Substitutions in a minibinder against ribosomal protein bL9

Our target was the large ribosomal subunit protein bL9 from Chloroflexota.

Target sequence: MKILLMKDVYKLGRAGDIKKVADGYGRNFLLPQGMAVLATPGALRQADRVRADATKRRAALNQEMSSVAEVLNGVSLAFAVKAGETGKLYGSITNQDVADAIKEKTGIEVKRQQVDLQSVRELGEYTAVIRLTMDLVPEVQVIAYREGEANPLEQPADVTEKTAAPAAEPVGDVEDVATTEETPAEETPAEG

Starting binder, 63 residues: SELERLEREARRSHRLLISMIREQERENGESDLEQFMQVDEEFAREMDRYVALEEEIDRLRRQ

Folding the sequences together gives this model.
Amino acid sequence: MKILLMKDVYKLGRAGDIKKVADGYGRNFLLPQGMAVLATPGALRQADRVRADATKRRAALNQEMSSVAEVLNGVSLAFAVKAGETGKLYGSITNQDVADAIKEKTGIEVKRQQVDLQSVRELGEYTAVIRLTMDLVPEVQVIAYREGEANPLEQPADVTEKTAAPAAEPVGDVEDVATTEETPAEETPAEG
Amino acid sequence: SELERLEREARRSHRLLISMIREQERENGESDLEQFMQVDEEFAREMDRYVALEEEIDRLRRQ
């Protein structure tokens, strides 16, 4: 069936969009929940207003969540876990554990259901996605390290630092003489 | 039949989705419902399953 979206629908479209969907999906879910209407000529005349209203709501939500997303994006969370000699975990890192760690580190509350984390079965680094809005899905790093070892986020710079801070340490073992393109190339990253 | 099995699965999935919506409305009110449907990973997974079932049902009915 052909429908006009009244609300933003994940993996389908934005409010004001005209979509063709399975009849059961439309009749049993989208229409009864008020998420869409049949794409009649009368409904289509309202599509621009529906889109404008939804754009305003979406912008307000994204603006509200924008600073949260920037704080979360690239955050690293380290978990001391019990693991066997092979590096396999005796337990797991859950979405709730990630949500709790985010609150502890940043003060930001997210629900465990907003966290998309693949199963963590071994020591190592993983990426979790935090869904704040349809548009704002920051990523956090999840590090599972052996309990009793040093926290990789608190180690000296020579271990956890990517040593990519040659701009910060050109005093030390800087190789300016070997290559120069790394240092002078920063004029573009500023912000075009 | 295969169609009847898919229809039963779609109804079960639909009931689960509605149950999740009603629970969210009860706990957090209607104002958060739109965001919940967009960001909740458990809801999104079940929604994907439901949409896939309804699409397959449509495909079989057009045969």

The structures and binding effects that follow, however plausible, were computed rather than measured.

1. So, the L17→Y, Q24→M, E42→K mutant versus its parent, the starting design: the mutant was predicted to bind more weakly. In helix 1, Y17 settled against target F29, which leucine had only grazed, but binder I21 lost that ring, suggesting competition for it. Positions 24 and 42 lost faint contacts with target K111 and Q113. No single substitution could be blamed, and we kept the parent.

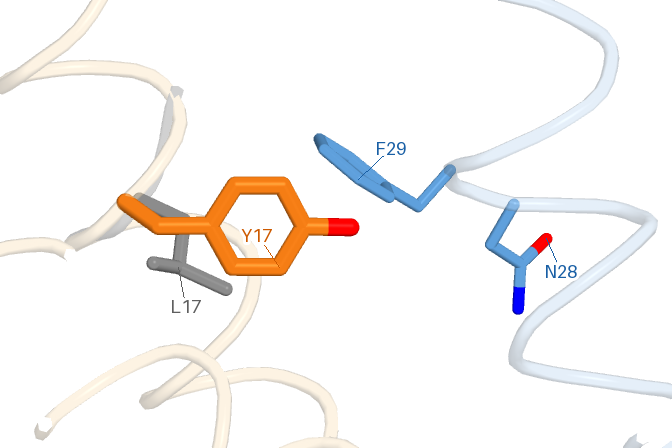
L17→Y near target N28 and F29, with the old binder laid onto the new pose, the old side chain gray, the new one orange and target residues blue. Dashes in these pictures mark polar contacts in a single prediction; the text counts only contacts that most of the models share.

2. As a result of M47→F, predicted affinity was lost. This helix 3 position lay against target Y25 and F29 with either side chain, but binder Q35 and Q38 lost their hydrogen bonds to the target backbone. Perhaps the rigid ring fitted less easily than flexible methionine and disturbed helix 2.

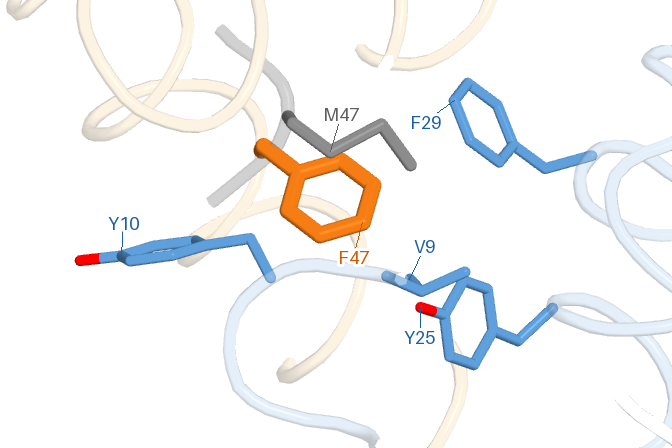
M47→F among target V9, Y10, Y25 and F29.

3. A loop substitution, E30→A in the binder, left modelled binding about as it was. Neither residue made lasting contact with the target, which probably explained the tolerance. As with every tie, the parent stayed.

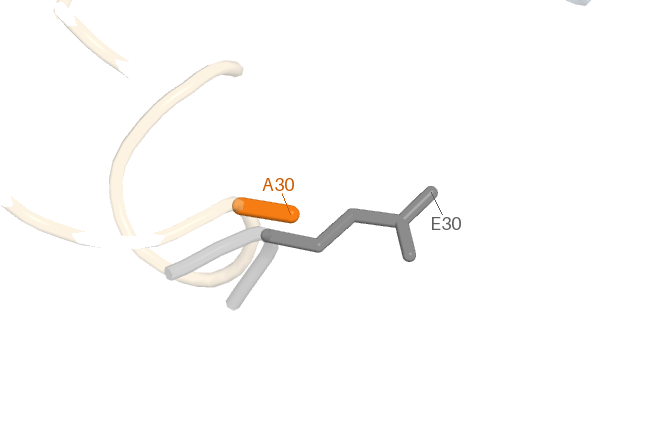
E30→A, with no target residue near enough to draw.

4. E34→I weakened predicted binding. In helix 2, the glutamate had rested against target K7, whereas isoleucine only brushed target K7 and M35. A long, acidic side chain probably suited the lysine better than a branched hydrocarbon did.

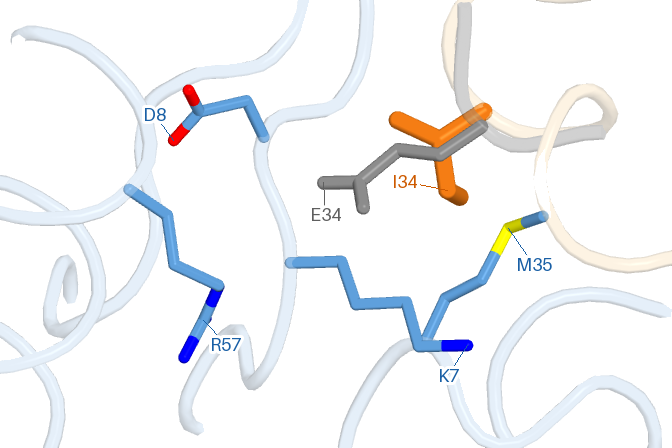
E34→I near target K7, D8, M35 and R57.

5. When the binder underwent D40→V, D48→I and E54→V, its complex was predicted to form far less readily. Loop residue D40 had touched target Q113; along helix 3, D48 had formed a salt bridge with target K11, and E54 had lain against target G24 and Y25. With all three acids made hydrophobic, the binder could not be placed reliably, and their separate costs remained unknown.

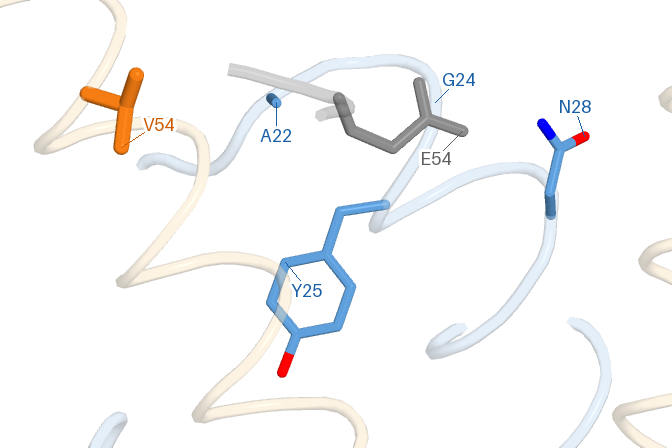
E54→V near target A22, G24, Y25 and N28, with the mutant laid onto the parent's pose.

6. A44→L on the binder: predicted binding about flat against the parent. In helix 3, leucine met target Y10 just as alanine had. Elsewhere, binder R62 gained a salt bridge with target D23, while contacts from binder F43 to target F29 and binder Y50 to target G24 lapsed, so gains and losses may have cancelled.

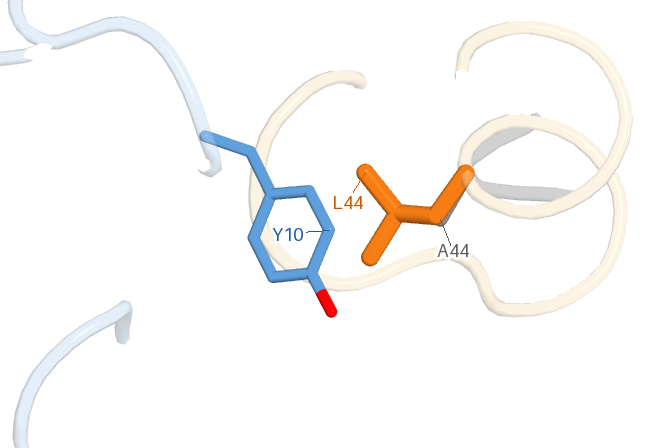
A44→L beside target Y10.

7. So, the D48→E mutant versus the parent: they were predicted to bind about equally. Both acids formed the salt bridge with target K11, whose flexible side chain presumably accommodated the extra methylene.

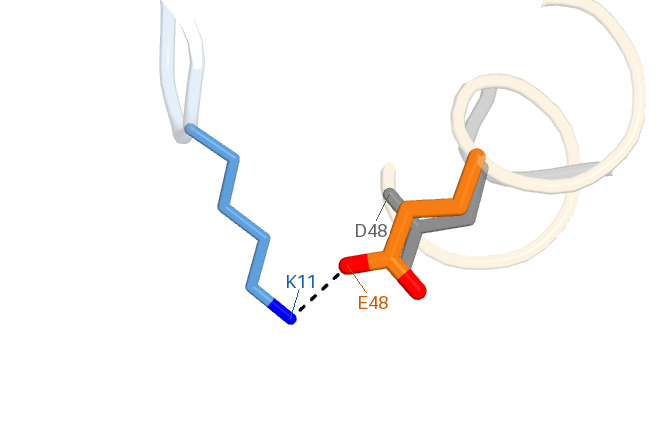
D48→E beside target K11.

8. As a result of I21→A, D40→E and E55→L, much of the predicted affinity was lost. I21 had leaned on target F29 and D40 on target Q113, while E55 had scarcely reached target A22. No dependable arrangement emerged for the mutant. Shortening I21 plausibly removed hydrophobic cover from the target's ring, but the other substitutions could also have contributed.

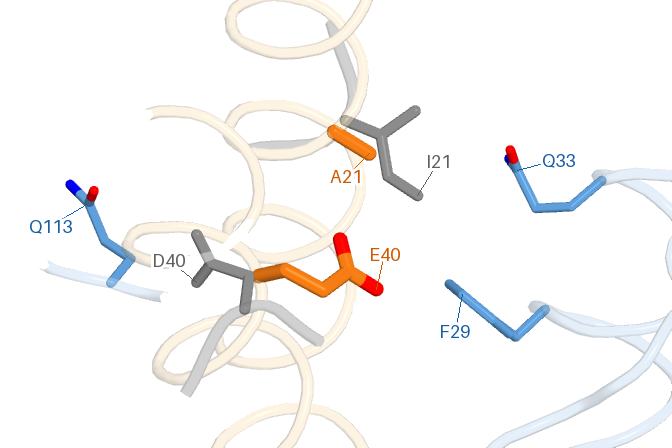
I21→A and D40→E near target F29, Q33 and Q113, with the mutant laid onto the parent's pose.

9. A charge reversal, E54→R in the binder, greatly weakened computed binding. The glutamate had sat against target G24 and Y25. The mutant docked differently, its arginine pairing with target D17 but also approaching the positive target R51. Arginine apparently suited the original site poorly, and a new salt bridge elsewhere did not compensate.

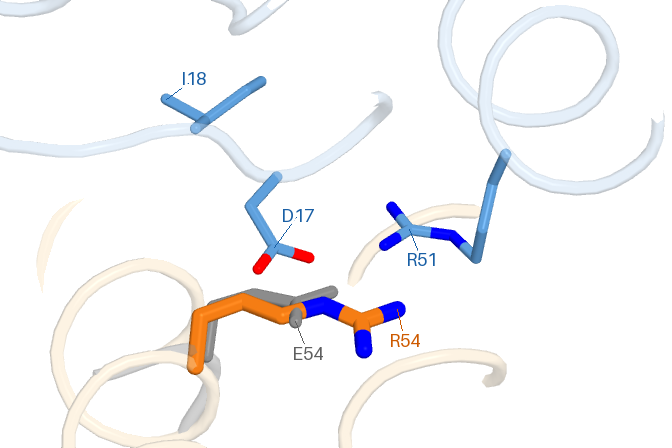
E54→R near target D17, I18 and R51, with the old binder laid onto the new pose.

10. F43→E weakened predicted binding. This helix 3 phenylalanine had rested on target F29, whereas glutamate found no stable partner. The binder shifted, making some new contacts but losing those from helix 2 to target K7, M35 and L132. A charge was probably a poor replacement for a ring in this hydrophobic patch.

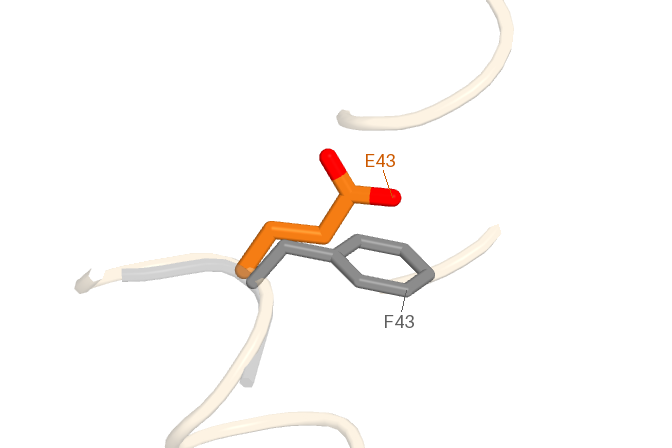
F43→E, with the old binder laid onto the new pose and no target residue near enough to draw.

11. When the binder underwent D40→N, its complex was expected to form about as readily. Asparagine, similar in size to aspartate, preserved the contact with target Q113, so the negative charge in this loop seemed dispensable.

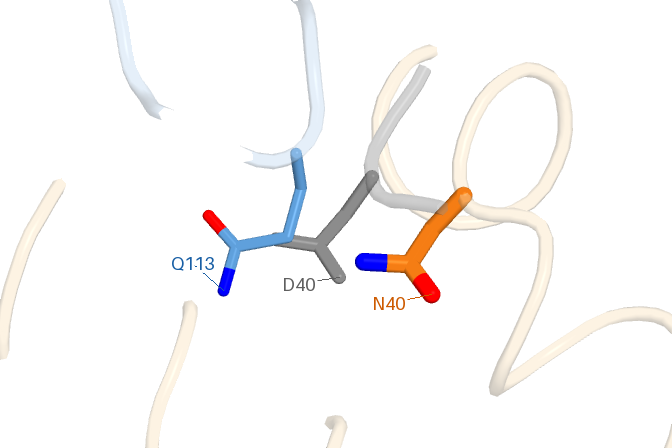
D40→N beside target Q113.

12. D58→N on the binder: computed binding roughly level with the parent. Late in helix 3, both residues touched target A22. The amide removed a like-charge pairing with target D23, but the hydrogen bond to that residue's backbone went too, possibly an even trade.

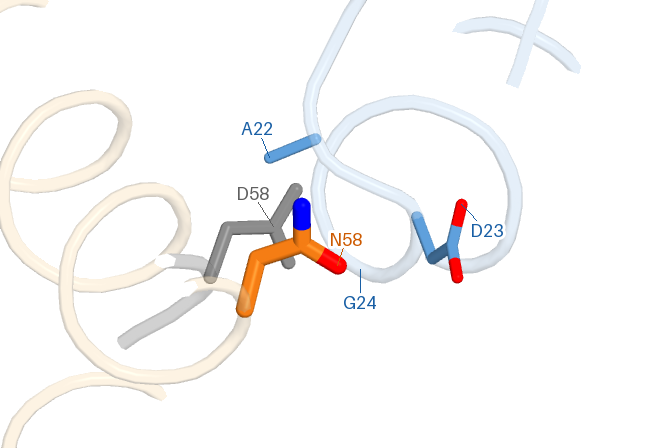
D58→N near target A22, D23 and G24.

13. So, the D48→S, Y50→Q, D58→Q mutant versus the parent: the mutant was predicted to bind far more weakly. Serine removed the charge facing target K11, Q50 replaced the ring lying on target Y25, and Q58 lengthened and neutralized the side chain beside target A22 and D23. The mutant's placement was uncertain; altering these helix 3 contacts together may have been too much.

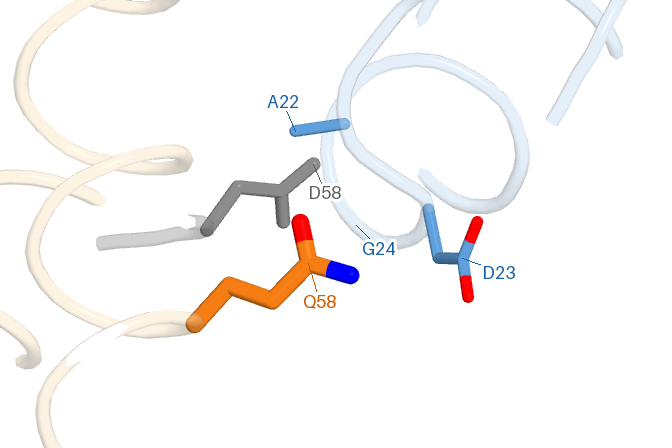
D58→Q near target A22, D23 and G24.

14. As a result of V39→Q, D48→W and V51→I, predicted affinity fell sharply. In helix 2, V39 had nestled among target Q114, R131, L132 and T133; polar glutamine held none of them. W48 still touched target K11 without the salt bridge, and I51 stayed on target Y25. The binder shifted, and its E41 lost a backbone hydrogen bond to target Q113. Positions 39 and 48 seemed the likelier causes, though neither was isolated.

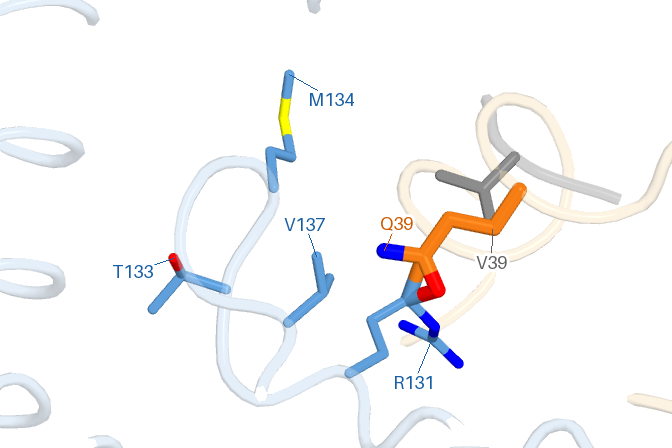
V39→Q near target R131, T133, M134 and V137, with the old binder laid onto the new pose.

15. A triple substitution, I18→M, Q35→Y and A44→L in the binder, strengthened predicted binding, and this mutant became the parent. In helix 1, I18 had only skimmed target Q33, whereas M18 lay against target F29 and Q33. In helix 2, Y35 kept glutamine's hydrogen bond to the target L132 backbone, added one to target Q114, and pressed against target L61 and L132. L44 reached target R131 as well as Y10. Since A44→L alone had made little difference, the added hydrophobic contact at 18 or 35 probably mattered, though the three may have acted together.

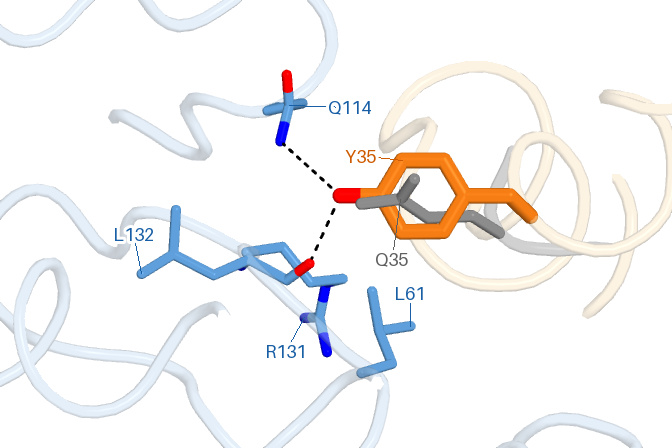
Q35→Y among target L61, Q114, R131 and L132.

16. Y50→R, V51→L and E55→D greatly weakened predicted binding relative to the new parent, which we kept. Y50 and V51 had both rested on target Y25, while E55 had hardly met target A22. The mutant had no trustworthy placement, so disrupted packing around that target tyrosine was only a likely explanation.

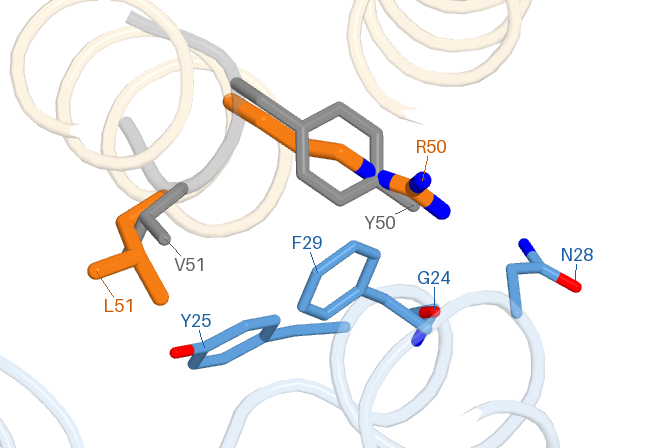
Y50→R and V51→L near target G24, Y25, N28 and F29, with the mutant laid onto the parent's pose.

17. When the binder underwent E41→V, its complex was predicted to form more readily, and the substitution was kept. At the start of helix 3, glutamate had formed a salt bridge with target R131 but also sat near the acidic target D116. Valine retained contact with both, along with the backbone hydrogen bond to target Q113. Relief from repulsion may have outweighed the lost salt bridge. Binder Q38 also gained a backbone hydrogen bond to target R131, while binder Y35 lost its bond to target Q114 and binder M47 left target Y25.

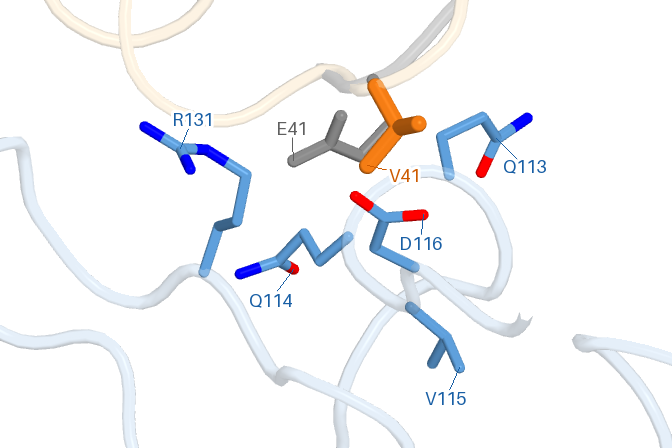
E41→V among target Q113, Q114, V115, D116 and R131.

The best design carried I18→M, Q35→Y, E41→V and A44→L. It was predicted to bind far better than the start, with a confidently modelled interface.

Final sequence: SELERLEREARRSHRLLMSMIREQERENGESDLEYFMQVDVEFLREMDRYVALEEEIDRLRRQ

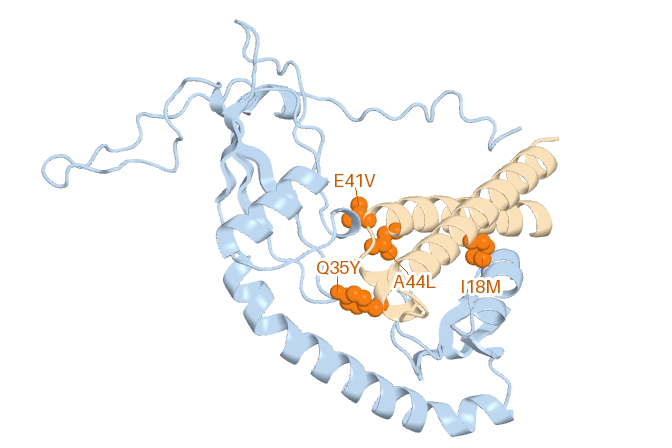
The whole final complex, with the target pale blue, the binder pale orange and side chains that differ from the start as orange spheres.

So what did this target want? The predictions favored hydrophobic cover for its aromatic residues: binder M18, I21, M37, F43 and M47 around target F29, binder Y50 and V51 on target Y25, and alanine or leucine at binder position 44 against target Y10. In the best design, binder Y35 offered both a ring and a hydrogen bond near target L61 and L132, compact binder V39 sat against target R131 and T133, and uncharged binder V41 faced target D116.

Among the polar contacts, the predictions favored keeping binder E34 beside target K7 and binder E54 against target G24 and Y25. Either acid served at binder position 48, opposite target K11, and asparagine was tolerated at binder positions 40 and 58. The binder substitutions to avoid were isoleucine at 34, glutamate at 43, phenylalanine at 47 and especially arginine at 54. Shrinking I21, making V39 polar, or removing the acid at 48 or the ring at 50 also looked unfavorable, though each was tested only alongside other substitutions.